The target is a type 1 glutamine amidotransferase-like domain-containing protein from Vagococcus.

Target sequence: MAIRYYFSWFDEGLPNSLQQSLSQDLADRTSLVMINGQPSNFAYPELTIVKDKWLEPAGIVFDNYQMIDYRLSKKNAQSLLAEASAIFVCGGITTSLHTFLLDYGLTDIIKQSSAVVMGASAGAINMSAKWLCSKNTGSDITNSSLFTGIGLDDFFFCSKANLSIDDTALLAELLPLSRELNVYVAVKECAIRLMDGNMTTMGDVYLIADAKIHLLAESIST

Starting minibinder: MSEVELTVQRVRSEGDKVVIEFRLGGEDVELVFRRRRYVSSQRRLLAKADMTPENRRALRRLVRQ

The predicted pose of the binder on its target:
């Protein structure tokens, strides 16, 4: 299984420990292929943010950068993604990104890739096994729904800019789900790194398992 | 309507960890964190809690620098 990074969001760029971790893991810098989290919005700035604000300050520069969205044919998108050295699933609108991933047949390509897979916010949510779409996770809906994600790891991932365990309505929704599958709640400026079942974290990452809420110890930032 | 009641039942320690046993919306829940990692999200959660003076004092003692 390839290395996976689940990010919340970083307003001020990546902290040094995360930069060092990524610099080591992103050894093949031939191509970074990104998937647009608002796939119909071609002016979405996330390439600039990830490339210029997050990776380049860490000394991480790729030979080639590509953005996958509705501008590409399905076959071209699949081909670019299959050849990627690294994959970044961008933030945006979680349900729109989900629809795009399914419509373009990209999920299996990501799961079978040997590339390092990164995702932020909506992108990271889509990388998980299941995710919650509800009013309490910031959706404008009346009925909560569960979605099947890409399933790179067998857990729920919850993240958005103002999400926290002190939202008791959200917590009440997540607690029963935690009896079926572990739930990770990432507060702003968090990361989870996985390789071969070994998890390390940075920032305030909560694990909810069987209705027990744990603030995980930071391990990337040492 | 959106408010869910939170009642702290017990505050205890397990080594360097603080354990808060509470009831939320009919569920028995535990919050577990290292003493040095008593961060703003836990403080905001527990500020909403119905907690006895004894339990509040125990919490302050366990998280104090």
């Amino acid at each position: 299984m390839a290395i996976r990074y689940y990010f919340s969001w970083f307003d001020e760029g990546l902290p040094n420990s995360l930069q060092q971790s990524l610099s080591q893991d992103l050894a093949d810098r031939t191509s970074l292929v990104m998937i647009n989290g608002q796939p119909s919005n071609f002016a979405y700035p996330e390439l600039t943010i990830v490339k210029d604000k997050w990776l380049e300050p860490a000394g991480i520069v790729f030979d080639n950068y590509q953005m996958i969205d509705y501008r590409l044919s399905k076959k071209n998108a699949q081909s670019l993604l299959a050849e990627a050295s690294a994959i970044f699933v961008c933030g945006g609108i979680t349900t729109s990104l989900h629809t795009f991933l399914l419509d373009y047949g990209l999920t299996d390509i990501i799961k079978q890739s040997s590339a390092v897979v990164m995702g932020a916010s909506a992108g990271a949510i889509n990388m998980s096994a299941k995710w919650l779409c509800s009013k309490n996770t910031g959706s404008d809906i009346t009925n909560s729904s569960l979605f099947t994600g890409i399933g790179l790891d067998d857990f729920f991932f919850c993240s958005k800019a103002n999400l926290s365990i002190d939202d008791t309505a959200l917590l009440a929704e997540l607690l029963p789900l935690s009896r079926e599958l572990n739930v990770y709640v990432a507060v702003k400026e968090c990361a989870i790194r996985l390789m071969d079942g070994n998890m390390t974290t940075m920032g305030d990452v909560y694990l909810i398992a069987d209705a027990k809420i744990h603030l995980l110890a930071e391990s990337i930032s040492t | 309507m959106s408010e869910v009641e939170l009642t702290v039942q017990r505050v205890r320690s397990e080594g360097d960890k603080v354990v808060i046993e509470f009831r939320l919306g009919g569920e028995d829940v535990e919050l577990v964190f290292r003493r040095r990692r008593y961060v703003s999200s836990q403080r905001r959660l527990l500020a909403k809690a119905d907690m006895t003076p004894e339990n509040r004092r125990a919490l302050r003692r366990l998280v104090r620098q």

All structures and effects on binding described here are computed predictions, not measurements.

What happens when the starting binder, our first reference, receives E30R and L45E? Its Glu30, on strand 3, forms backbone hydrogen bonds with target Ala211 and Ile213 and touches Lys212. Its Leu45, on helix 1, rests against target Ile165, Asp166 and Leu171.

The result is a large predicted loss, and the reference stays. The variant cannot be placed reliably on the target. Glu45 plausibly brings a negative charge against hydrophobic side chains and the target's acidic Asp166, but this round cannot separate the two replacements.

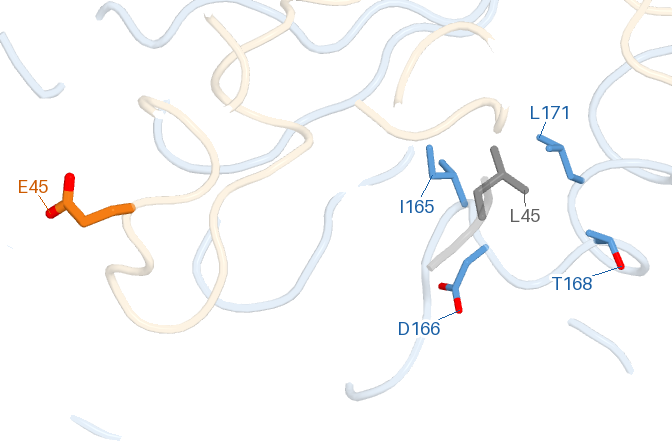
L45E laid onto the earlier pose, with the old side chain gray, the new one orange, and target Ile165, Asp166, Thr168 and Leu171 blue. Only one of the repeated predictions is pictured each time, with dashes for its possible hydrogen bonds; the text goes by what most predictions agree on, which may be fewer bonds.

How does the binder respond to V4P, in a loop where Val4 touches target Thr168?

It is expected to be a stronger binder and becomes the reference. Pro4 reaches target Ala169 as well as Thr168. Binder Glu3 gains a hydrogen bond to Thr168, though it approaches the like-charged target Asp167. Binder Arg44 loses its hydrogen bond to target Ser164, and binder Lys48 its salt bridge to Asp166. A closer fit of the loop against the target helix may outweigh those costs.

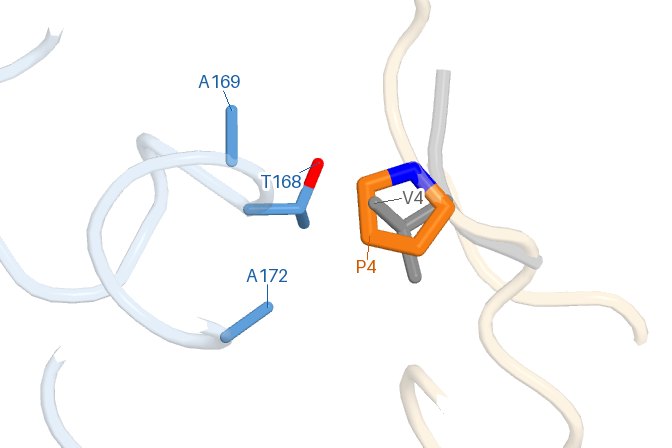
V4P beside target Thr168, Ala169 and Ala172.

Binder Gln42, on helix 1, lies against target Tyr206 and hydrogen-bonds to it. What does Q42I do?

It brings a predicted gain and is carried forward. Ile42 gives up the hydrogen bond but contacts both Tyr206 and target Leu215. Binder Phe33 now meets Leu215 too, and binder Glu3 no longer sits close to target Asp167. This patch seems to reward a cluster of nonpolar side chains more than a polar bond that must compete with water.

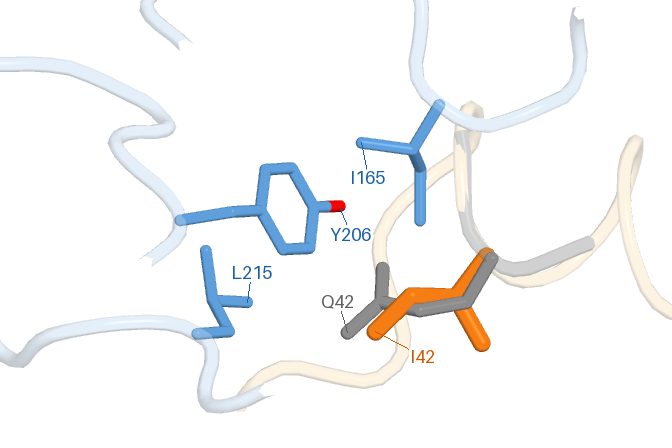
Q42I with target Ile165, Tyr206 and Leu215.

What follows from R43A, given that binder Arg43, also on helix 1, has no steady contact with the target?

Predicted binding is essentially unchanged, so the reference keeps Arg43. Alanine finds no lasting partner either, suggesting that this position contributes little to the interface.

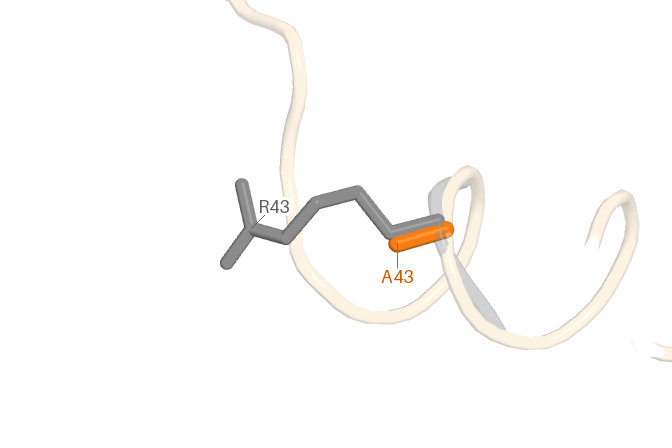
R43A, with no target residue near enough to draw.

Binder Pro4 touches target Thr168 and Ala169, while binder Leu45 meets target Ile165 and Asp166. How do P4Q and L45K fare together?

This variant is expected to be a much weaker binder and is set aside. Gln4 shifts to target Ala172. Lys45 stays against Asp166 and hydrogen-bonds to Thr168, but leaves Ile165, and binder Leu24, Arg44 and Lys48 also lose contacts. Either charge at position 45 has now accompanied a large loss, hinting that the site wants a hydrophobic residue, although neither replacement is tested alone.

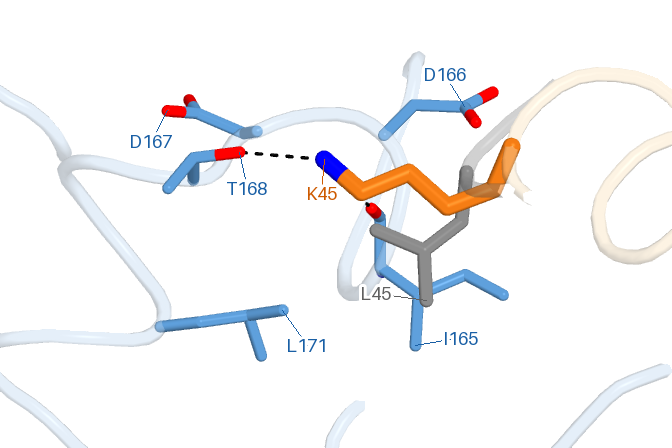
L45K among target Ile165, Asp166, Asp167, Thr168 and Leu171.

In the reference, binder Glu30 touches target Lys212, forms a salt bridge with it, and pairs its backbone with Ile213. What is the effect of E30L?

The prediction is about level, and Glu30 stays. Leu30 still lies along Lys212 and makes backbone hydrogen bonds to target Ala211 and Ile213. The salt bridge appears dispensable, probably because this position works mainly through strand pairing, which either residue can supply.

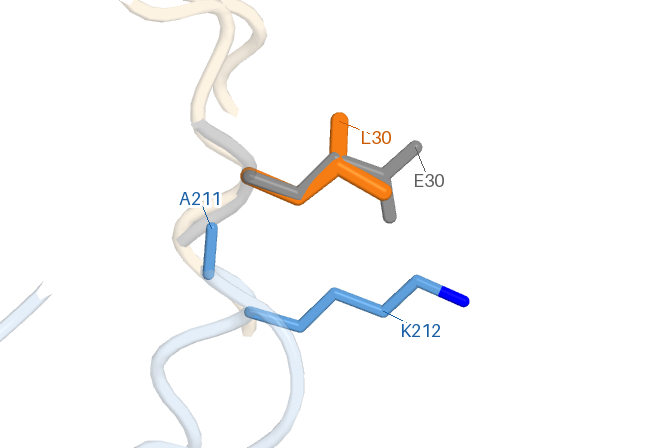
E30L next to target Ala211 and Lys212.

Binder Val32, on strand 3, contacts target Lys212 and His214 and pairs its backbone with Ile213 and Leu215. Binder Ile42 touches target Tyr206 and Leu215. What comes of combining V32A and I42M?

A large predicted loss follows, and neither is kept. Ala32 retains only the backbone bond to Ile213, and Met42 touches only Leu215. Binder Phe33, Arg37 and Val39 also lose contacts, while new ones form with target Leu171 and Leu175. Alanine is smaller than valine and less inclined to form strands, so the pairing may fray, but the flexible methionine could share the blame.

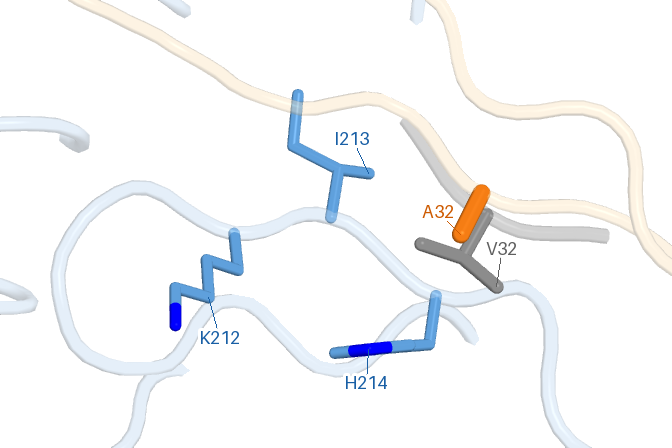
V32A opposite target Lys212, Ile213 and His214.

What if P4I replaces the binder's loop proline, which sits against target Thr168 and Ala169?

No appreciable change is predicted, and the reference holds. Ile4 touches Ala169, and binder Leu45 picks up target Leu171. Proline's rigid ring therefore seems inessential, since another nonpolar side chain that reaches this helix does about as well.

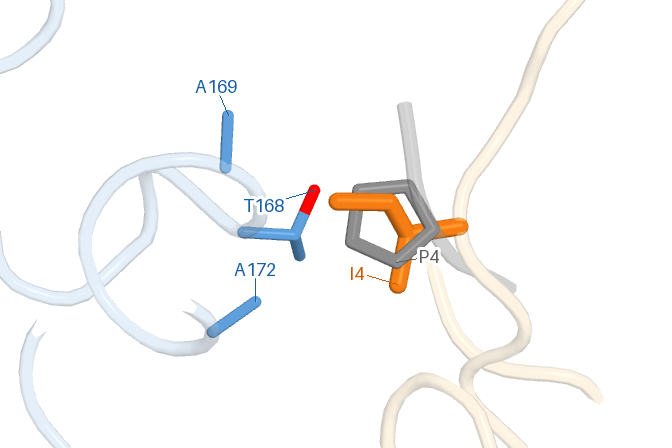
P4I near target Thr168, Ala169 and Ala172.

The binder's loop residue Glu3 hydrogen-bonds to target Thr168, and its Phe33, on strand 3, leans on target Leu215. How does a round with E3K and F33Y turn out?

The pair is expected to make a far weaker binder and is dropped. No dependable bound arrangement emerges, so contacts cannot explain the result. Tyrosine's hydroxyl may be poorly accommodated in a nonpolar cluster, or lysine may disturb the loop.

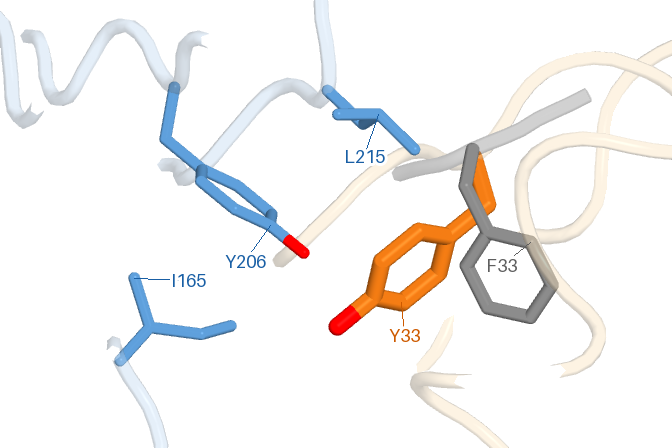
F33Y laid onto the earlier pose, with target Ile165, Tyr206 and Leu215.

From a binder loop, Arg37 forms a salt bridge with target Asp204, touches Leu215 and hydrogen-bonds to the backbone of Leu216. What does R37E change?

It causes a large predicted loss, so Arg37 remains. Glu37 keeps only the Leu215 contact. Binder Val32 loses its backbone bond to Leu215, and binder Phe33 and Val39 lose contacts too, despite some additions elsewhere. Glutamate probably repels Asp204 and cannot donate arginine's hydrogen bond, loosening this whole end of the interface.

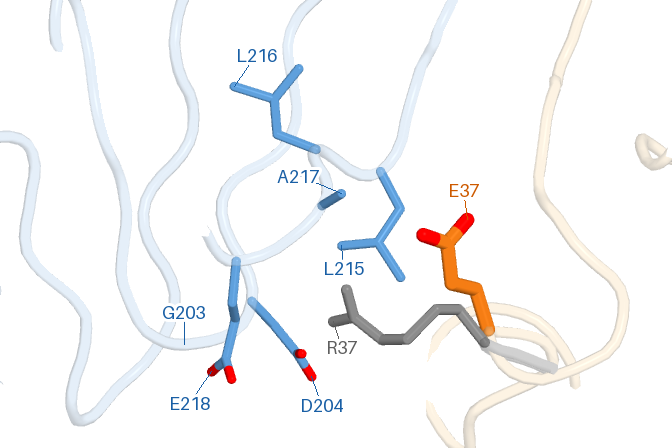
R37E with target Gly203, Asp204 and Leu215 through Glu218.

Binder Leu31, on strand 3, rests on target Ile213. Where does L31V leave the design?

It is expected to be a weaker binder, and Leu31 is retained. Val31 still touches Ile213, while binder Pro4 slips away from target Ala169. The contacts explain little here, though the shorter side chain may fill the space less snugly.

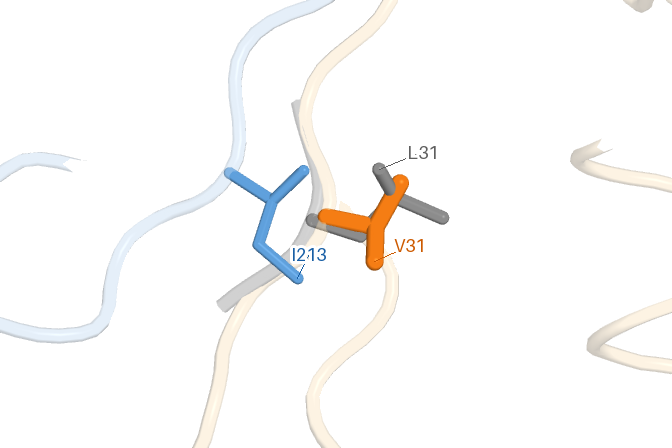
L31V against target Ile213.

What is the result of F33W, where the binder's phenylalanine meets target Leu215?

Modelled binding stays much the same, as does the reference. Trp33 preserves the Leu215 contact, binder Leu45 reaches target Leu171, and binder Glu3 moves near the like charge of target Asp167. There appears to be room for a larger ring, but no reward for it.

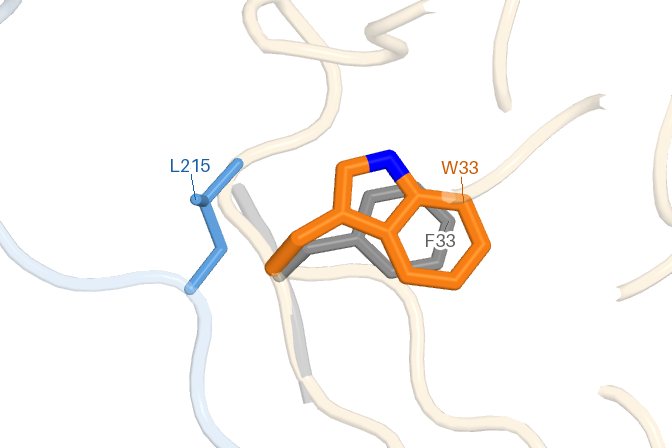
F33W beside target Leu215.

And what is the result of F33M, at that same contact with target Leu215?

The predicted loss is large, and Phe33 stays. The variant has no trustworthy placement on the target. Methionine is hydrophobic too, so a broad, rigid ring may be what supports the interface or the binder's own fold. The earlier tyrosine variant cautions that not every ring need suit, though it also carries E3K.

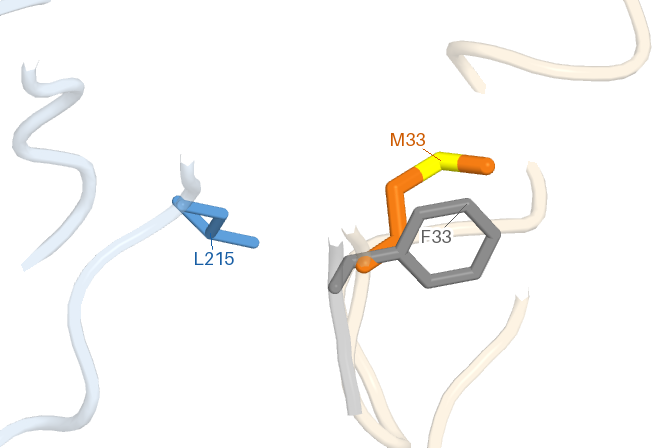
F33M beside target Leu215.

On strand 3, binder Glu27 forms a salt bridge with target Arg179, and binder Val29 nestles against target Leu175 and Ile213. How do E27I and V29K affect the design?

A much weaker binder is expected, and both replacements are discarded. The complex is too uncertain to yield new contacts. Removing a salt bridge and pushing a charge into a hydrophobic patch could each be costly, and their shares are unknown.

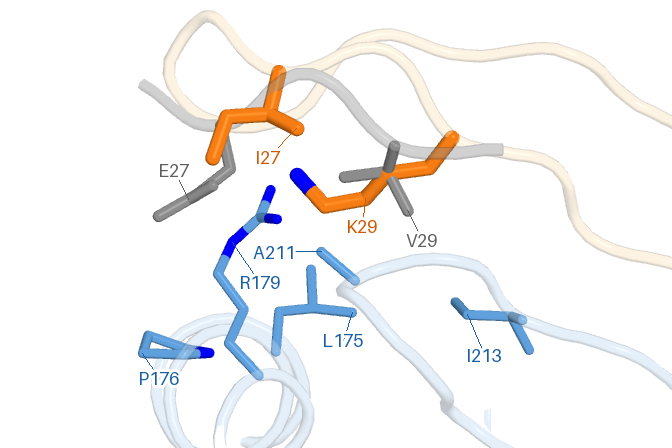
V29K and E27I with target Leu175, Pro176, Arg179, Ala211 and Ile213.

The binder's loop residue Met1 has no consistent target partner, while its Val32 touches target Lys212 and His214 and pairs with the backbone of Ile213 and Leu215. What do M1L and V32I produce?

They give a predicted gain, and both enter the reference. Leu1 likewise has no lasting contact. Ile32 keeps the backbone bonds and His214, though not Lys212. Isoleucine favors strands and may cover His214 better, making it the likelier contributor, but no new contact explains the gain and neither replacement is isolated.

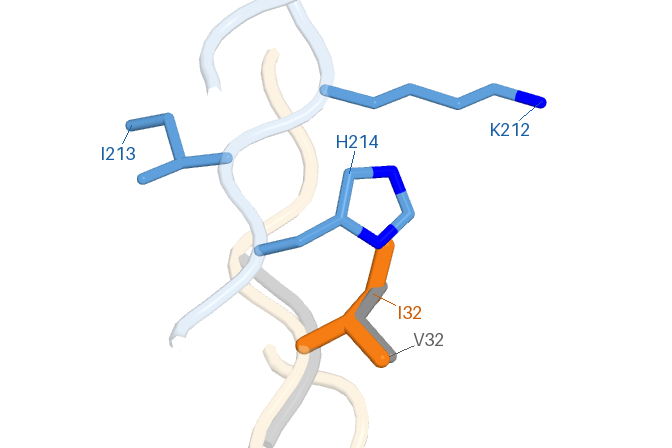
V32I across from target Lys212, Ile213 and His214.

With binder Glu27 bridged to target Arg179, and binder Ile42 against target Tyr206 and Leu215, what happens with E27F and I42Q?

The round ends in a predicted loss, leaving the reference in place. Phe27 trades the salt bridge for contact with target Pro176. Gln42 touches and hydrogen-bonds to Tyr206 but misses Leu215, as binder Phe33 now does, and binder Leu24 loses target Ala172. Undoing the earlier gain at position 42 could be explanation enough, so the effect of Phe27 remains unclear.

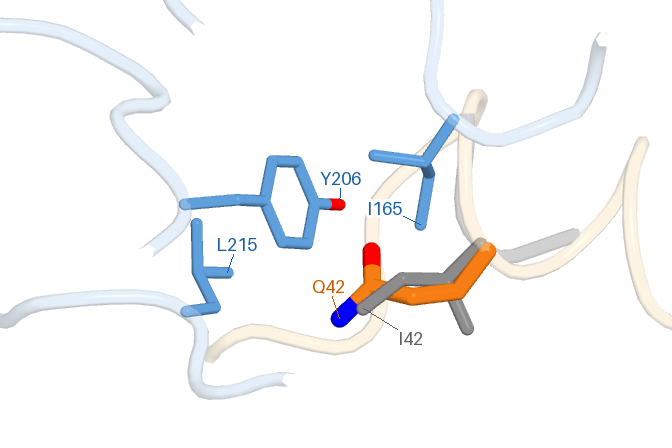
I42Q with target Ile165, Tyr206 and Leu215.

The best design overall carries M1L, V4P, V32I and Q42I. Its interface is modelled with confidence, and it is expected to be a much stronger binder than the starting design.

Final sequence: LSEPELTVQRVRSEGDKVVIEFRLGGEDVELIFRRRRYVSSIRRLLAKADMTPENRRALRRLVRQ

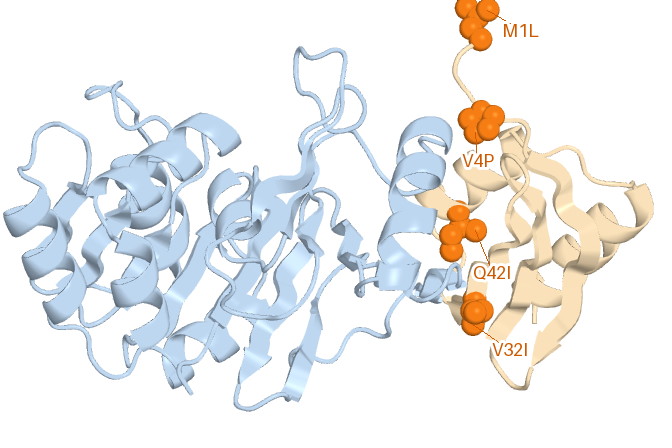
The final complex, with the target pale blue, the binder pale orange and the side chains that differ from the start as orange spheres.

The predictions favor a binder whose strand 3 pairs, through positions 30 and 32, with the backbone of target Ala211, Ile213 and Leu215. Position 30 accepts glutamate or leucine, while position 32 seems best served by a branched strand former such as isoleucine. Around this pairing, the favored side chains are nonpolar: Val29 and Leu31 against target Ile213, phenylalanine or tryptophan at 33 against target Leu215, and Ile42 across target Tyr206 and Leu215. Binder Leu45 covers target Ile165, while Leu24 and a proline or isoleucine at 4 meet the target helix beginning at Thr168.

Among charged contacts, binder Arg37 opposite target Asp204 has the clearest support, and the bridges from binder Glu27 to target Arg179 and binder Arg44 to target Asp166 are retained without being tested alone. The predictions argue against an acid at 37, methionine at 33, valine at 31 and glutamine at 42. On the less certain evidence of paired replacements, they also discourage alanine at 32 and charges at the hydrophobic positions 29 and 45.